# Side-chain recognition between a minibinder and a putative viral reductase

The target is a putative NADPH-dependent 7-cyano-7-deazaguanine reductase from a prokaryotic dsDNA virus.

Target sequence: MKEIKKEDFPFGTIMESMKGEALKKRIKKAWDWPMDKLTLVPYVGEIAQTVEYAYPELTALCPVTGIQDLYDVRIRFIPNKHIPELKSLKFYFMNYRNLPISHEHIQAKIFKEFRQQIEPMFLEVELLVAVRGGIYTKVQYGE

Starting minibinder: GRPYFRKPKNPRDARRYRRLRREFRRLKREFRRVSREYHRLAANPNKGGPNGRKLKYYSREYNRLVQQIARVYRQMRRLQ

Predicted complex (target, then binder):
Amino acid sequence: MKEIKKEDFPFGTIMESMKGEALKKRIKKAWDWPMDKLTLVPYVGEIAQTVEYAYPELTALCPVTGIQDLYDVRIRFIPNKHIPELKSLKFYFMNYRNLPISHEHIQAKIFKEFRQQIEPMFLEVELLVAVRGGIYTKVQYGE
Amino acid sequence: GRPYFRKPKNPRDARRYRRLRREFRRLKREFRRVSREYHRLAANPNKGGPNGRKLKYYSREYNRLVQQIARVYRQMRRLQ
Repeated sequence: MKEIKKEDFPFGTIMESMKGEALKKRIKKAWDWPMDKLTLVPYVGEIAQTVEYAYPELTALCPVTGIQDLYDVRIRFIPNKHIPELKSLKFYFMNYRNLPISHEHIQAKIFKEFRQQIEPMFLEVELLVAVRGGIYTKVQYGE
Repeated sequence: GRPYFRKPKNPRDARRYRRLRREFRRLKREFRRVSREYHRLAANPNKGGPNGRKLKYYSREYNRLVQQIARVYRQMRRLQ
């Protein structure tokens, strides 16, 4: 994964002054940030099944403050031809540790990138946010 | 993105594909609702009383919908 440097996502007064198109460009930069690929393993099972991965150690940065956000991410899917090799999935999650990205965008990015690579028959990504500043957030999507 | 299959050129296969795609979307909508309810009940299992009966019902529906989703998906793939 491309290393994230301080000048890629400035914080403080610079971030707080961003509005309109500048803010949108910063958000889009995080959204489009290239992550490592999942290693695909053939799924040869003859039964239809649901697989759930739970990863309680997902971290990223608050896009405004740069303070660490902590997540419990759950990925539930019905395998088609592939499942992810689990070490590559762990490294994929670790790629987020220095990325400034909102709760809503990190959930959507994981959903999009898992779906594009694994191509499951059904996918749901659920994200539980550890309490930060007394706000509890749950973000989820499936199709 | 993608993951819809391409519409077959043969008109008969195209009609069958459209029916299957509608059914597939319907099944996934129902599965999202059932999956959400199942996981809510499973996270909070009061095995006695009404919640236990609801969990058993949603567990059966969950498994039934997984099989139906897989069946329709494979039928759509065969039309490619």

All structures and binding effects described here are inferred by computation and have not been observed experimentally.

## The second helix and the N-terminal loop

The first variant combines R2Q with V66H and is predicted to bind far more weakly than the starting design, which remains the parent sequence. In the parent, binder Arg2 lies in the N-terminal loop near the like-charged target Arg115, while Val66, in the second helix, rests against target Ala48, Gln49 and Ile78. The variant cannot be placed reliably on the target. Removing a repulsion should be harmless, so suspicion falls on the larger, more polar histidine, although the pairing leaves the cause open.

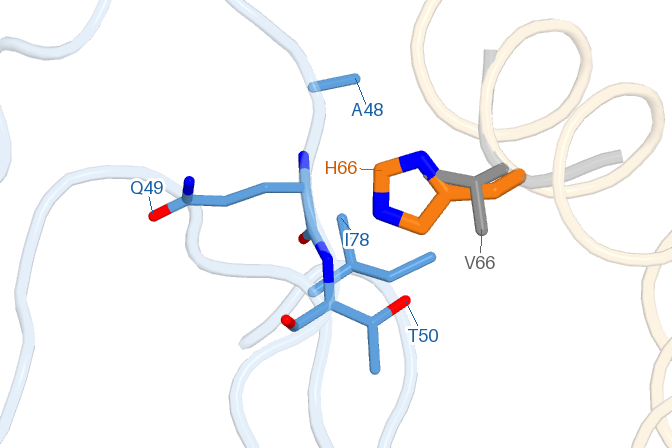
V66H laid onto the parent's pose near target Ala48, Gln49, Thr50 and Ile78, with the old side chain gray, the new one orange and target residues blue. The close-ups each come from a single predicted structure, whose polar contacts are dashed; the discussion ignores those that don't recur across predictions.

Y62R underperforms severely in silico. Binder Tyr62, also in the second helix, both lies against target Thr50 and hydrogen-bonds to it, whereas the arginine variant has no dependable binding geometry. A flexible, charged chain is probably a poor substitute for the flat ring, particularly with target Arg76 nearby.

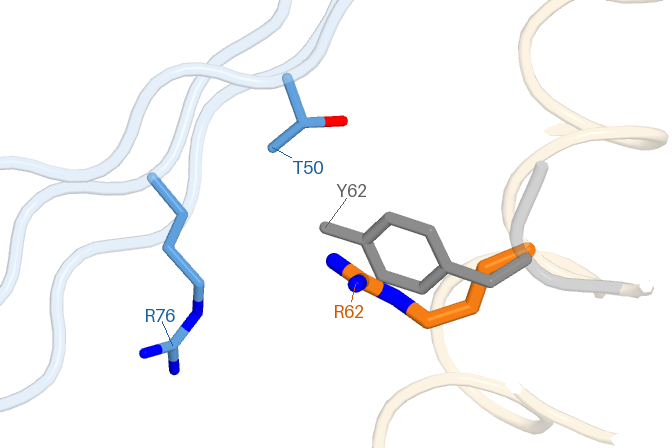
Y62R superimposed on the parent's pose, with target Thr50 and Arg76.

With Y62N and V66H together, the modelled interaction gets much weaker, and again no credible complex emerges. Asparagine can form hydrogen bonds, but is likely too short to cover target Thr50 as tyrosine does. Since histidine again replaces the valine beside target Ile78, either mutation could be responsible.

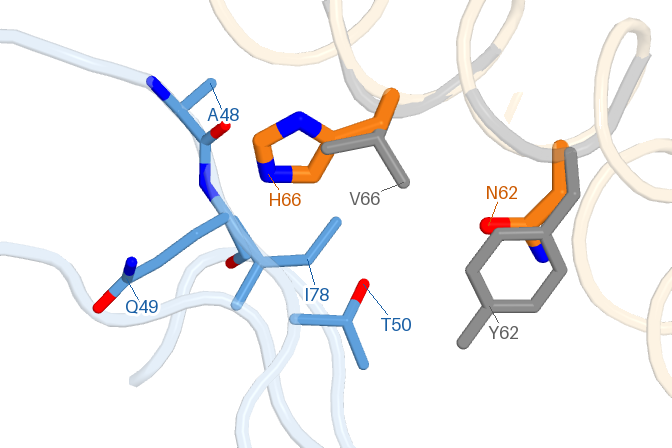
Y62N and V66H laid onto the parent's pose beside target Ala48, Gln49, Thr50 and Ile78.

## The strand surface and the loop beside it

P3N with R32K leaves predicted binding essentially unchanged, and neither is retained. Binder Pro3 leans on target Arg115, a contact that asparagine does not maintain. In the first helix, Arg32 lies against target Phe122 and Gly142; lysine gives up Phe122 but hydrogen-bonds to the Gly142 backbone. Neither original side chain appears essential, though opposing effects could cancel.

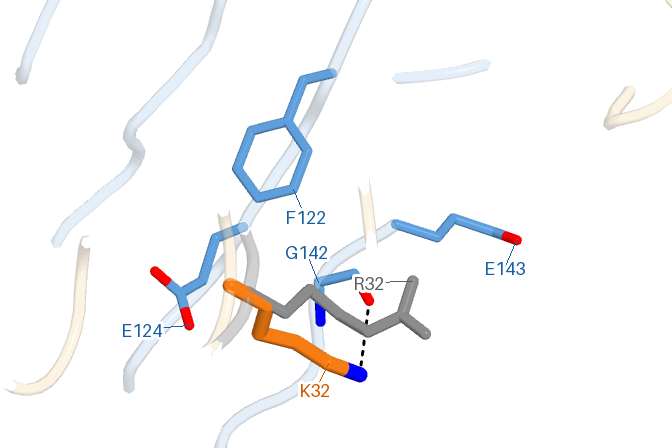
R32K beside target Phe122, Glu124, Gly142 and Glu143.

R32F is predicted to strengthen binding and enters the parent sequence. Phenylalanine keeps the arginine's contacts with target Phe122 and Gly142 and extends them to Glu124, Gln140 and Tyr141. Farther along the helix, binder His39 gains a hydrogen bond to target Arg76. A broad, rigid ring seems to cover these strands better than the slender chain of arginine or lysine.

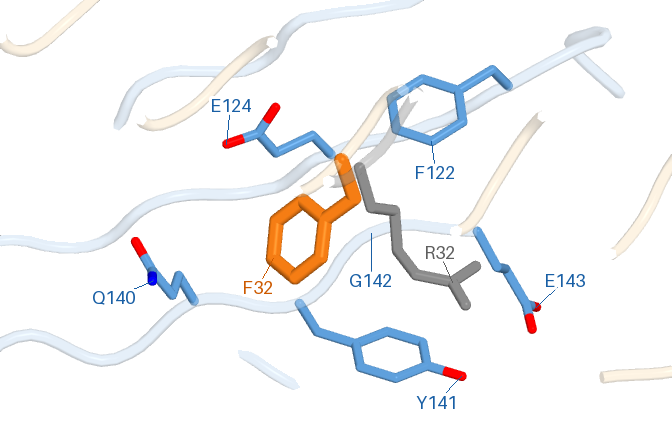
R32F with target Phe122, Glu124 and Gln140 through Glu143.

A variant carrying Y4K and Y73S ranks far lower than the new parent. Binder Tyr4, in the N-terminal loop, nestles against target Arg115, Glu119 and Pro120 and hydrogen-bonds to the Pro120 backbone. Tyr73, in the second helix, covers target Asn80 and Met121 and hydrogen-bonds to Asn80. Without them, the binder's position becomes uncertain. Serine is much smaller and lysine brings positive charge toward Arg115, so both are plausible causes.

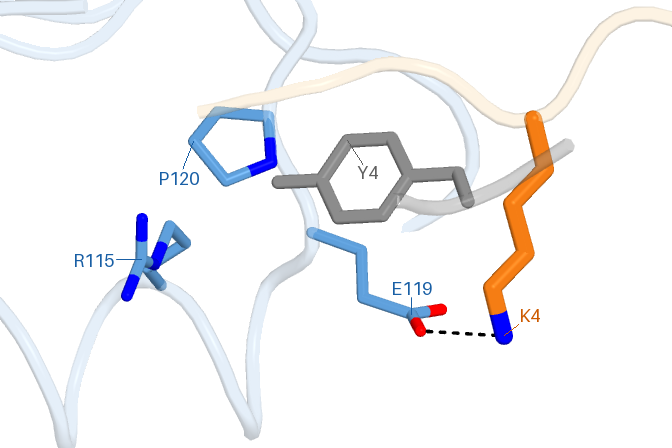
Y4K near target Arg115, Glu119 and Pro120.

## The polar patch at target Glu124 and Gln140

R36Q outperforms the parent in silico and is carried forward. Binder Arg36, in the first helix, simply lies against target Gln140, whereas glutamine hydrogen-bonds to both Gln140 and Glu124. Its neutral amide can donate and accept hydrogen bonds, and may sit more comfortably than arginine near target Arg76 and Lys138. The gain comes despite the loss of a hydrogen bond between binder Arg77 and target Asn80.

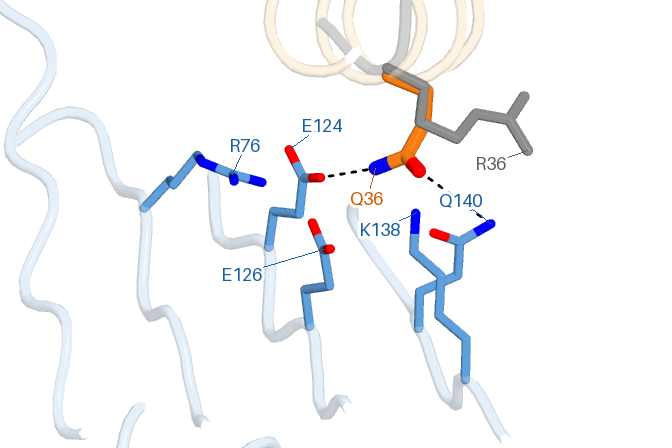
R36Q among target Arg76, Glu124, Glu126, Lys138 and Gln140.

Q36N paired with Q67F is predicted to weaken binding, so the parent stands. Asparagine, one methylene shorter than glutamine, still bonds to target Gln140 but no longer to Glu124. In the second helix, phenylalanine forfeits the hydrogen bond from binder Gln67 to the target Ala48 backbone and only grazes that residue. Binder Tyr4 also loses its packing against target Pro120. Shorter reach at position 36 is a reasonable explanation, but is not tested alone.

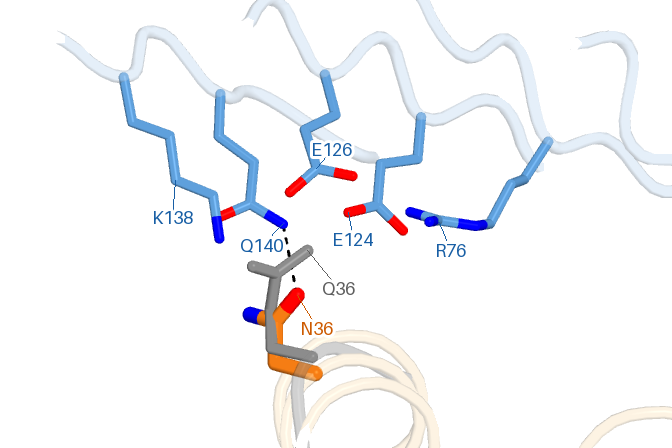
Q36N with target Glu124 and Gln140 and their neighbors Arg76, Glu126 and Lys138.

## Around target Met121 and Ala48

The variant with K28R and A70V is predicted to bind more tightly, and both mutations join the parent sequence. Arg28, in the first helix, meets the same target residues as lysine, Phe122 and Glu143. In the second helix, Val70 keeps the alanine's contact with target Met121 and also reaches Ala48. Better nonpolar filling may account for the gain, but the arginine could contribute too. Binder Gln67 loses its hydrogen bond to the Ala48 backbone, which suggests that this bond is dispensable.

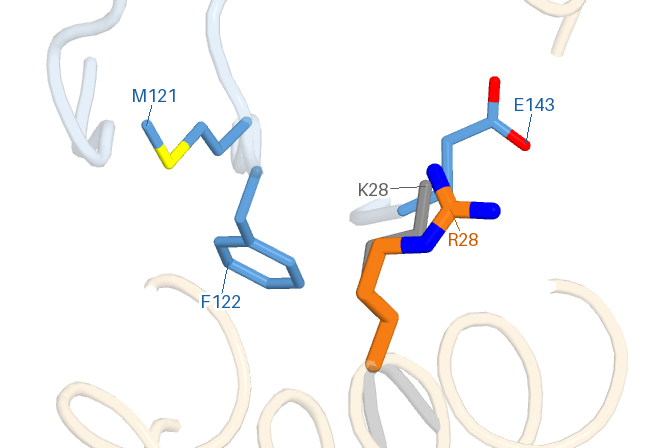
K28R beside target Met121, Phe122 and Glu143.

V66A ranks about level with the parent and is not kept. Binder Val66 now sits against target Ala48, Thr50 and Ile78, which alanine scarcely reaches. Binder Phe31 picks up contact with Ile78 and Gln67 with Ala48, perhaps compensating. Meanwhile, binder Tyr4 loses its packing with target Arg115, and Tyr62 its hydrogen bond to Thr50. Position 66 thus tolerates a smaller side chain, and the value of Tyr62 may lie more in its ring than in its hydroxyl.

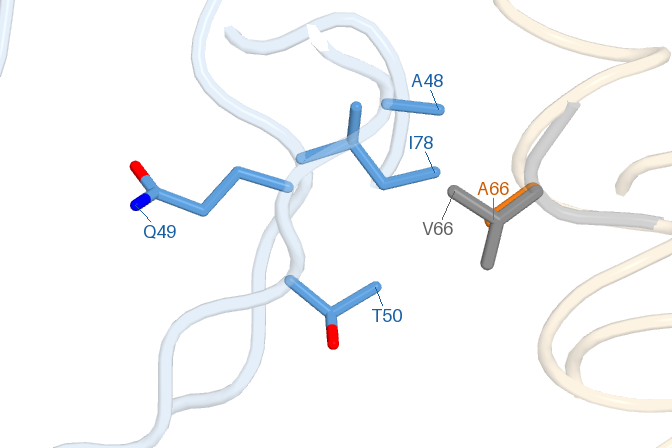
V66A facing target Ala48, Gln49, Thr50 and Ile78.

V72T makes no appreciable difference to the modelled interaction, and valine stays. Neither side chain at this second-helix position engages the target consistently, so the added hydroxyl finds no partner there. A new contact between binder Phe24 and target Met121 brings no evident benefit.

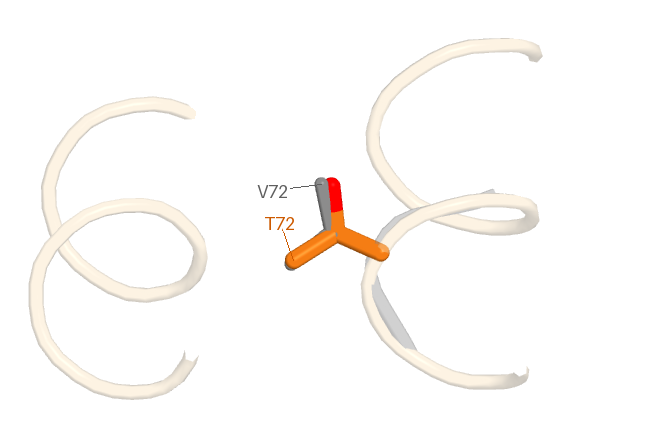
V72T, with no target residue close enough to be drawn.

Q67A performs much like the parent in silico and is set aside. Binder Gln67 by now only brushes target Ala48, and alanine does the same; binder Phe24 again meets target Met121. With its earlier hydrogen bond already gone, the glutamine appears to have little to lose.

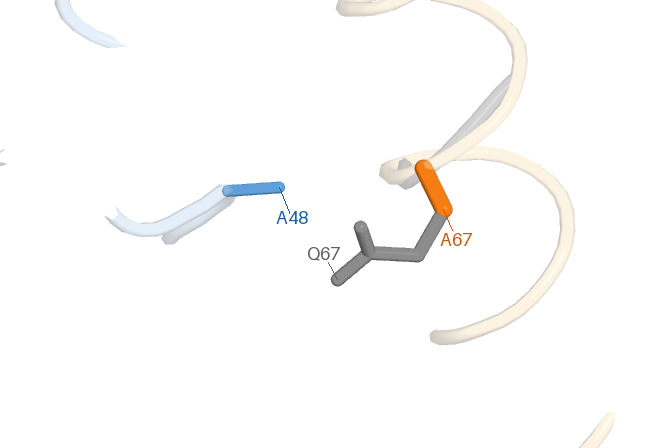
Q67A near target Ala48.

## The first helix and the chain ends

When Y4F is combined with R28H, the modelled interaction gets weaker, and the parent is retained. Binder Phe4 still lies against target Arg115 and Glu119, but it lacks the hydroxyl and loses both the packing and the backbone hydrogen bond at Pro120. His28 keeps the contacts with target Phe122 and Glu143 and adds a hydrogen bond to the Met121 backbone. The missing hydroxyl is an appealing explanation, although histidine also gives up most of the positive charge beside Glu143.

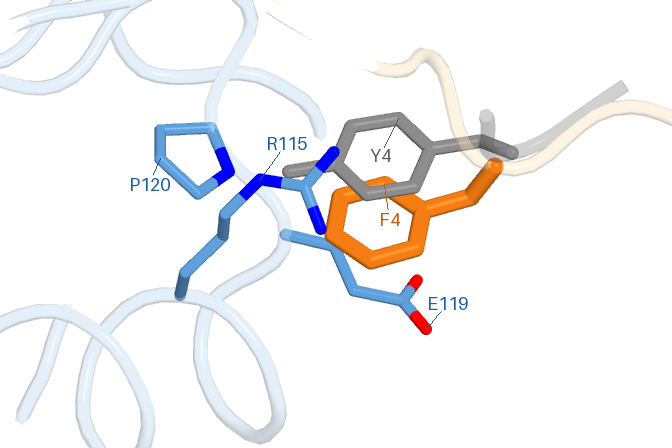
Y4F against target Arg115, Glu119 and Pro120.

E37I has no clear effect on predicted binding and is not adopted. This first-helix position makes no lasting contact with the target as either glutamate or isoleucine, so the extra hydrophobic surface goes unused. The neighboring binder Gln36 gains packing against target Gln140, without a noticeable return.

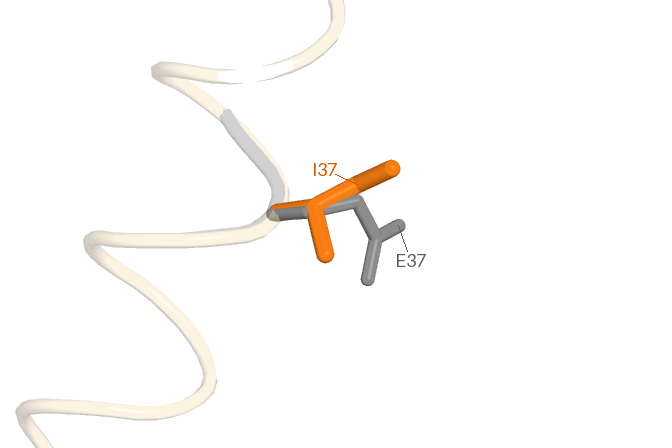
E37I, with no target residue near enough to appear.

F31W is predicted to weaken binding drastically, so phenylalanine remains. Binder Phe31, in the first helix, rests against target Phe122, with Thr50, Ile78 and Glu124 close by. With tryptophan, no reliable arrangement of the complex is found. The larger indole probably overfills the space between the proteins, even though it preserves aromatic character.

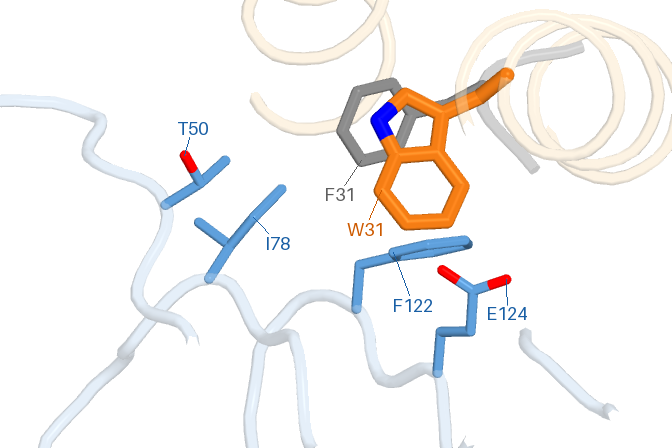
F31W amid target Thr50, Ile78, Phe122 and Glu124.

R77K ranks alongside the parent, which is left as it is. Near the end of the second helix, binder Arg77 only skims target Asn80, and lysine is just as loosely associated with target Lys81. Exchanging one positive side chain for another seems to matter little at this margin.

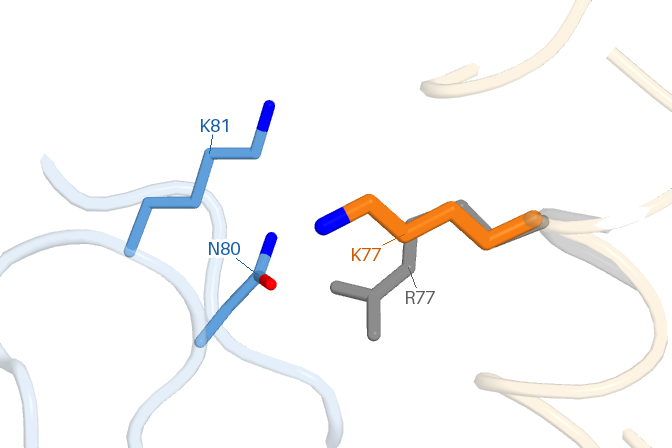
R77K beside target Asn80 and Lys81.

With G1Q, predicted binding stays about the same, and the mutation is dropped. The binder's terminal glycine makes only glancing contact with target Arg115 and Glu143, whereas glutamine lies against Arg115 and hydrogen-bonds to it. The added contacts do not explain the flat result, though restraining a mobile chain end may cost as much as they provide.

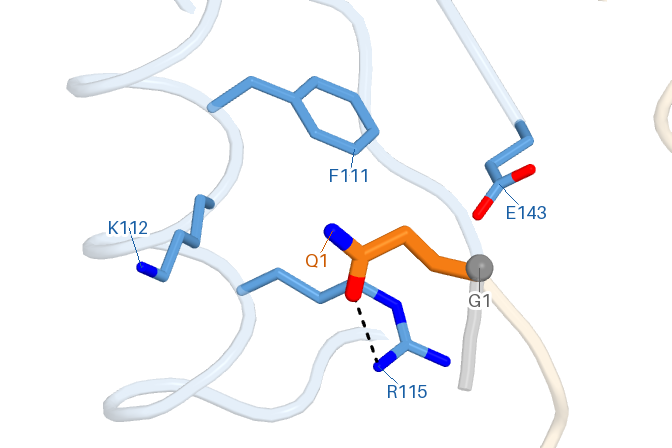
G1Q near target Phe111, Lys112, Arg115 and Glu143.

F32W matches the parent in silico and does not replace it. Tryptophan covers the same target residues as phenylalanine, namely Phe122, Glu124, Gln140, Tyr141 and Gly142, while binder Arg28 loses its packing against target Glu143. Unlike the adjacent position 31, this site appears to have room for an indole, but gains nothing from it.

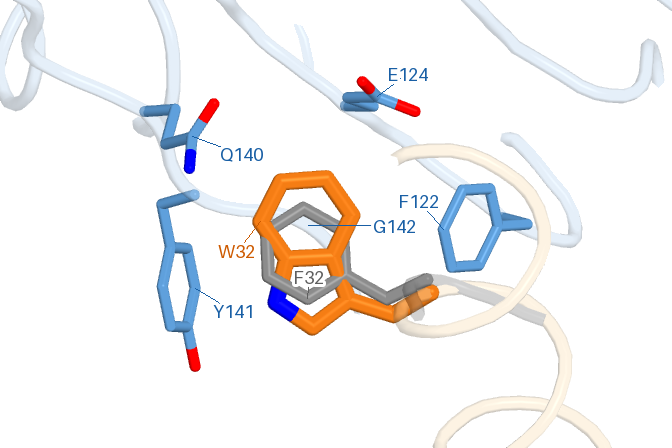
F32W over target Phe122, Glu124, Gln140, Tyr141 and Gly142.

## What this target wants from a binder

The best design carries K28R, R32F, R36Q and A70V. It ranks far higher than the starting design, and its interface is modelled with confidence.

Final minibinder: GRPYFRKPKNPRDARRYRRLRREFRRLRREFFRVSQEYHRLAANPNKGGPNGRKLKYYSREYNRLVQQIVRVYRQMRRLQ

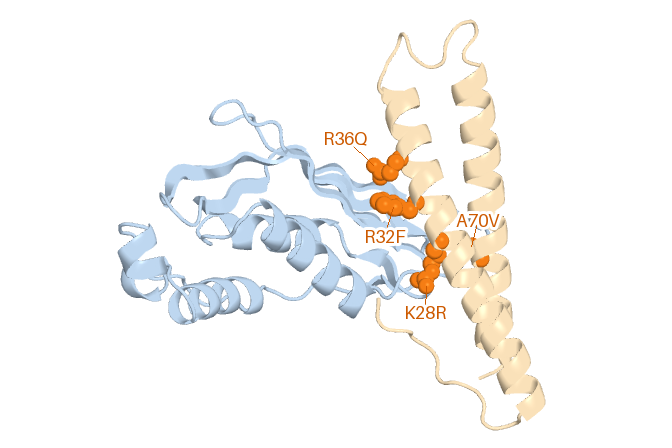
The final complex, with the target pale blue, the binder pale orange and the side chains that differ from the start as orange spheres.

On the binder's first helix, the predictions favor an aromatic ring at position 32, spread across the target strands from Phe122 to Gly142, with phenylalanine being sufficient. They favor phenylalanine at 31, against target Phe122, and glutamine at 36, bridging target Glu124 and Gln140. These two replacements of arginine, at 32 and 36, are the individually demonstrated gains in the models. Binder Ser35 and His39 add hydrogen bonds to target Glu124 and Arg76, respectively, but are never varied.

On the second helix, the predictions favor tyrosine at 62, against target Thr50, and a small nonpolar residue at 66, near target Ile78, which the unvaried Ile69 also contacts. Binder Val70, between target Ala48 and Met121, is supported only jointly with Arg28, beside target Phe122 and Glu143. Binder Tyr4 at target Pro120 and Tyr73 at target Asn80 and Met121 are worth keeping, although the evidence for each comes from double mutations.

The clearest choices to avoid are tryptophan at binder position 31 and arginine at 62. Histidine at 66 and asparagine at 36 are suspect, but never isolated. The substitutions tried alone at peripheral positions 1, 37, 67, 72 and 77 offer no predicted gain. Overall, the predictions favor rings sized to the available space and polar side chains long enough to reach their partners.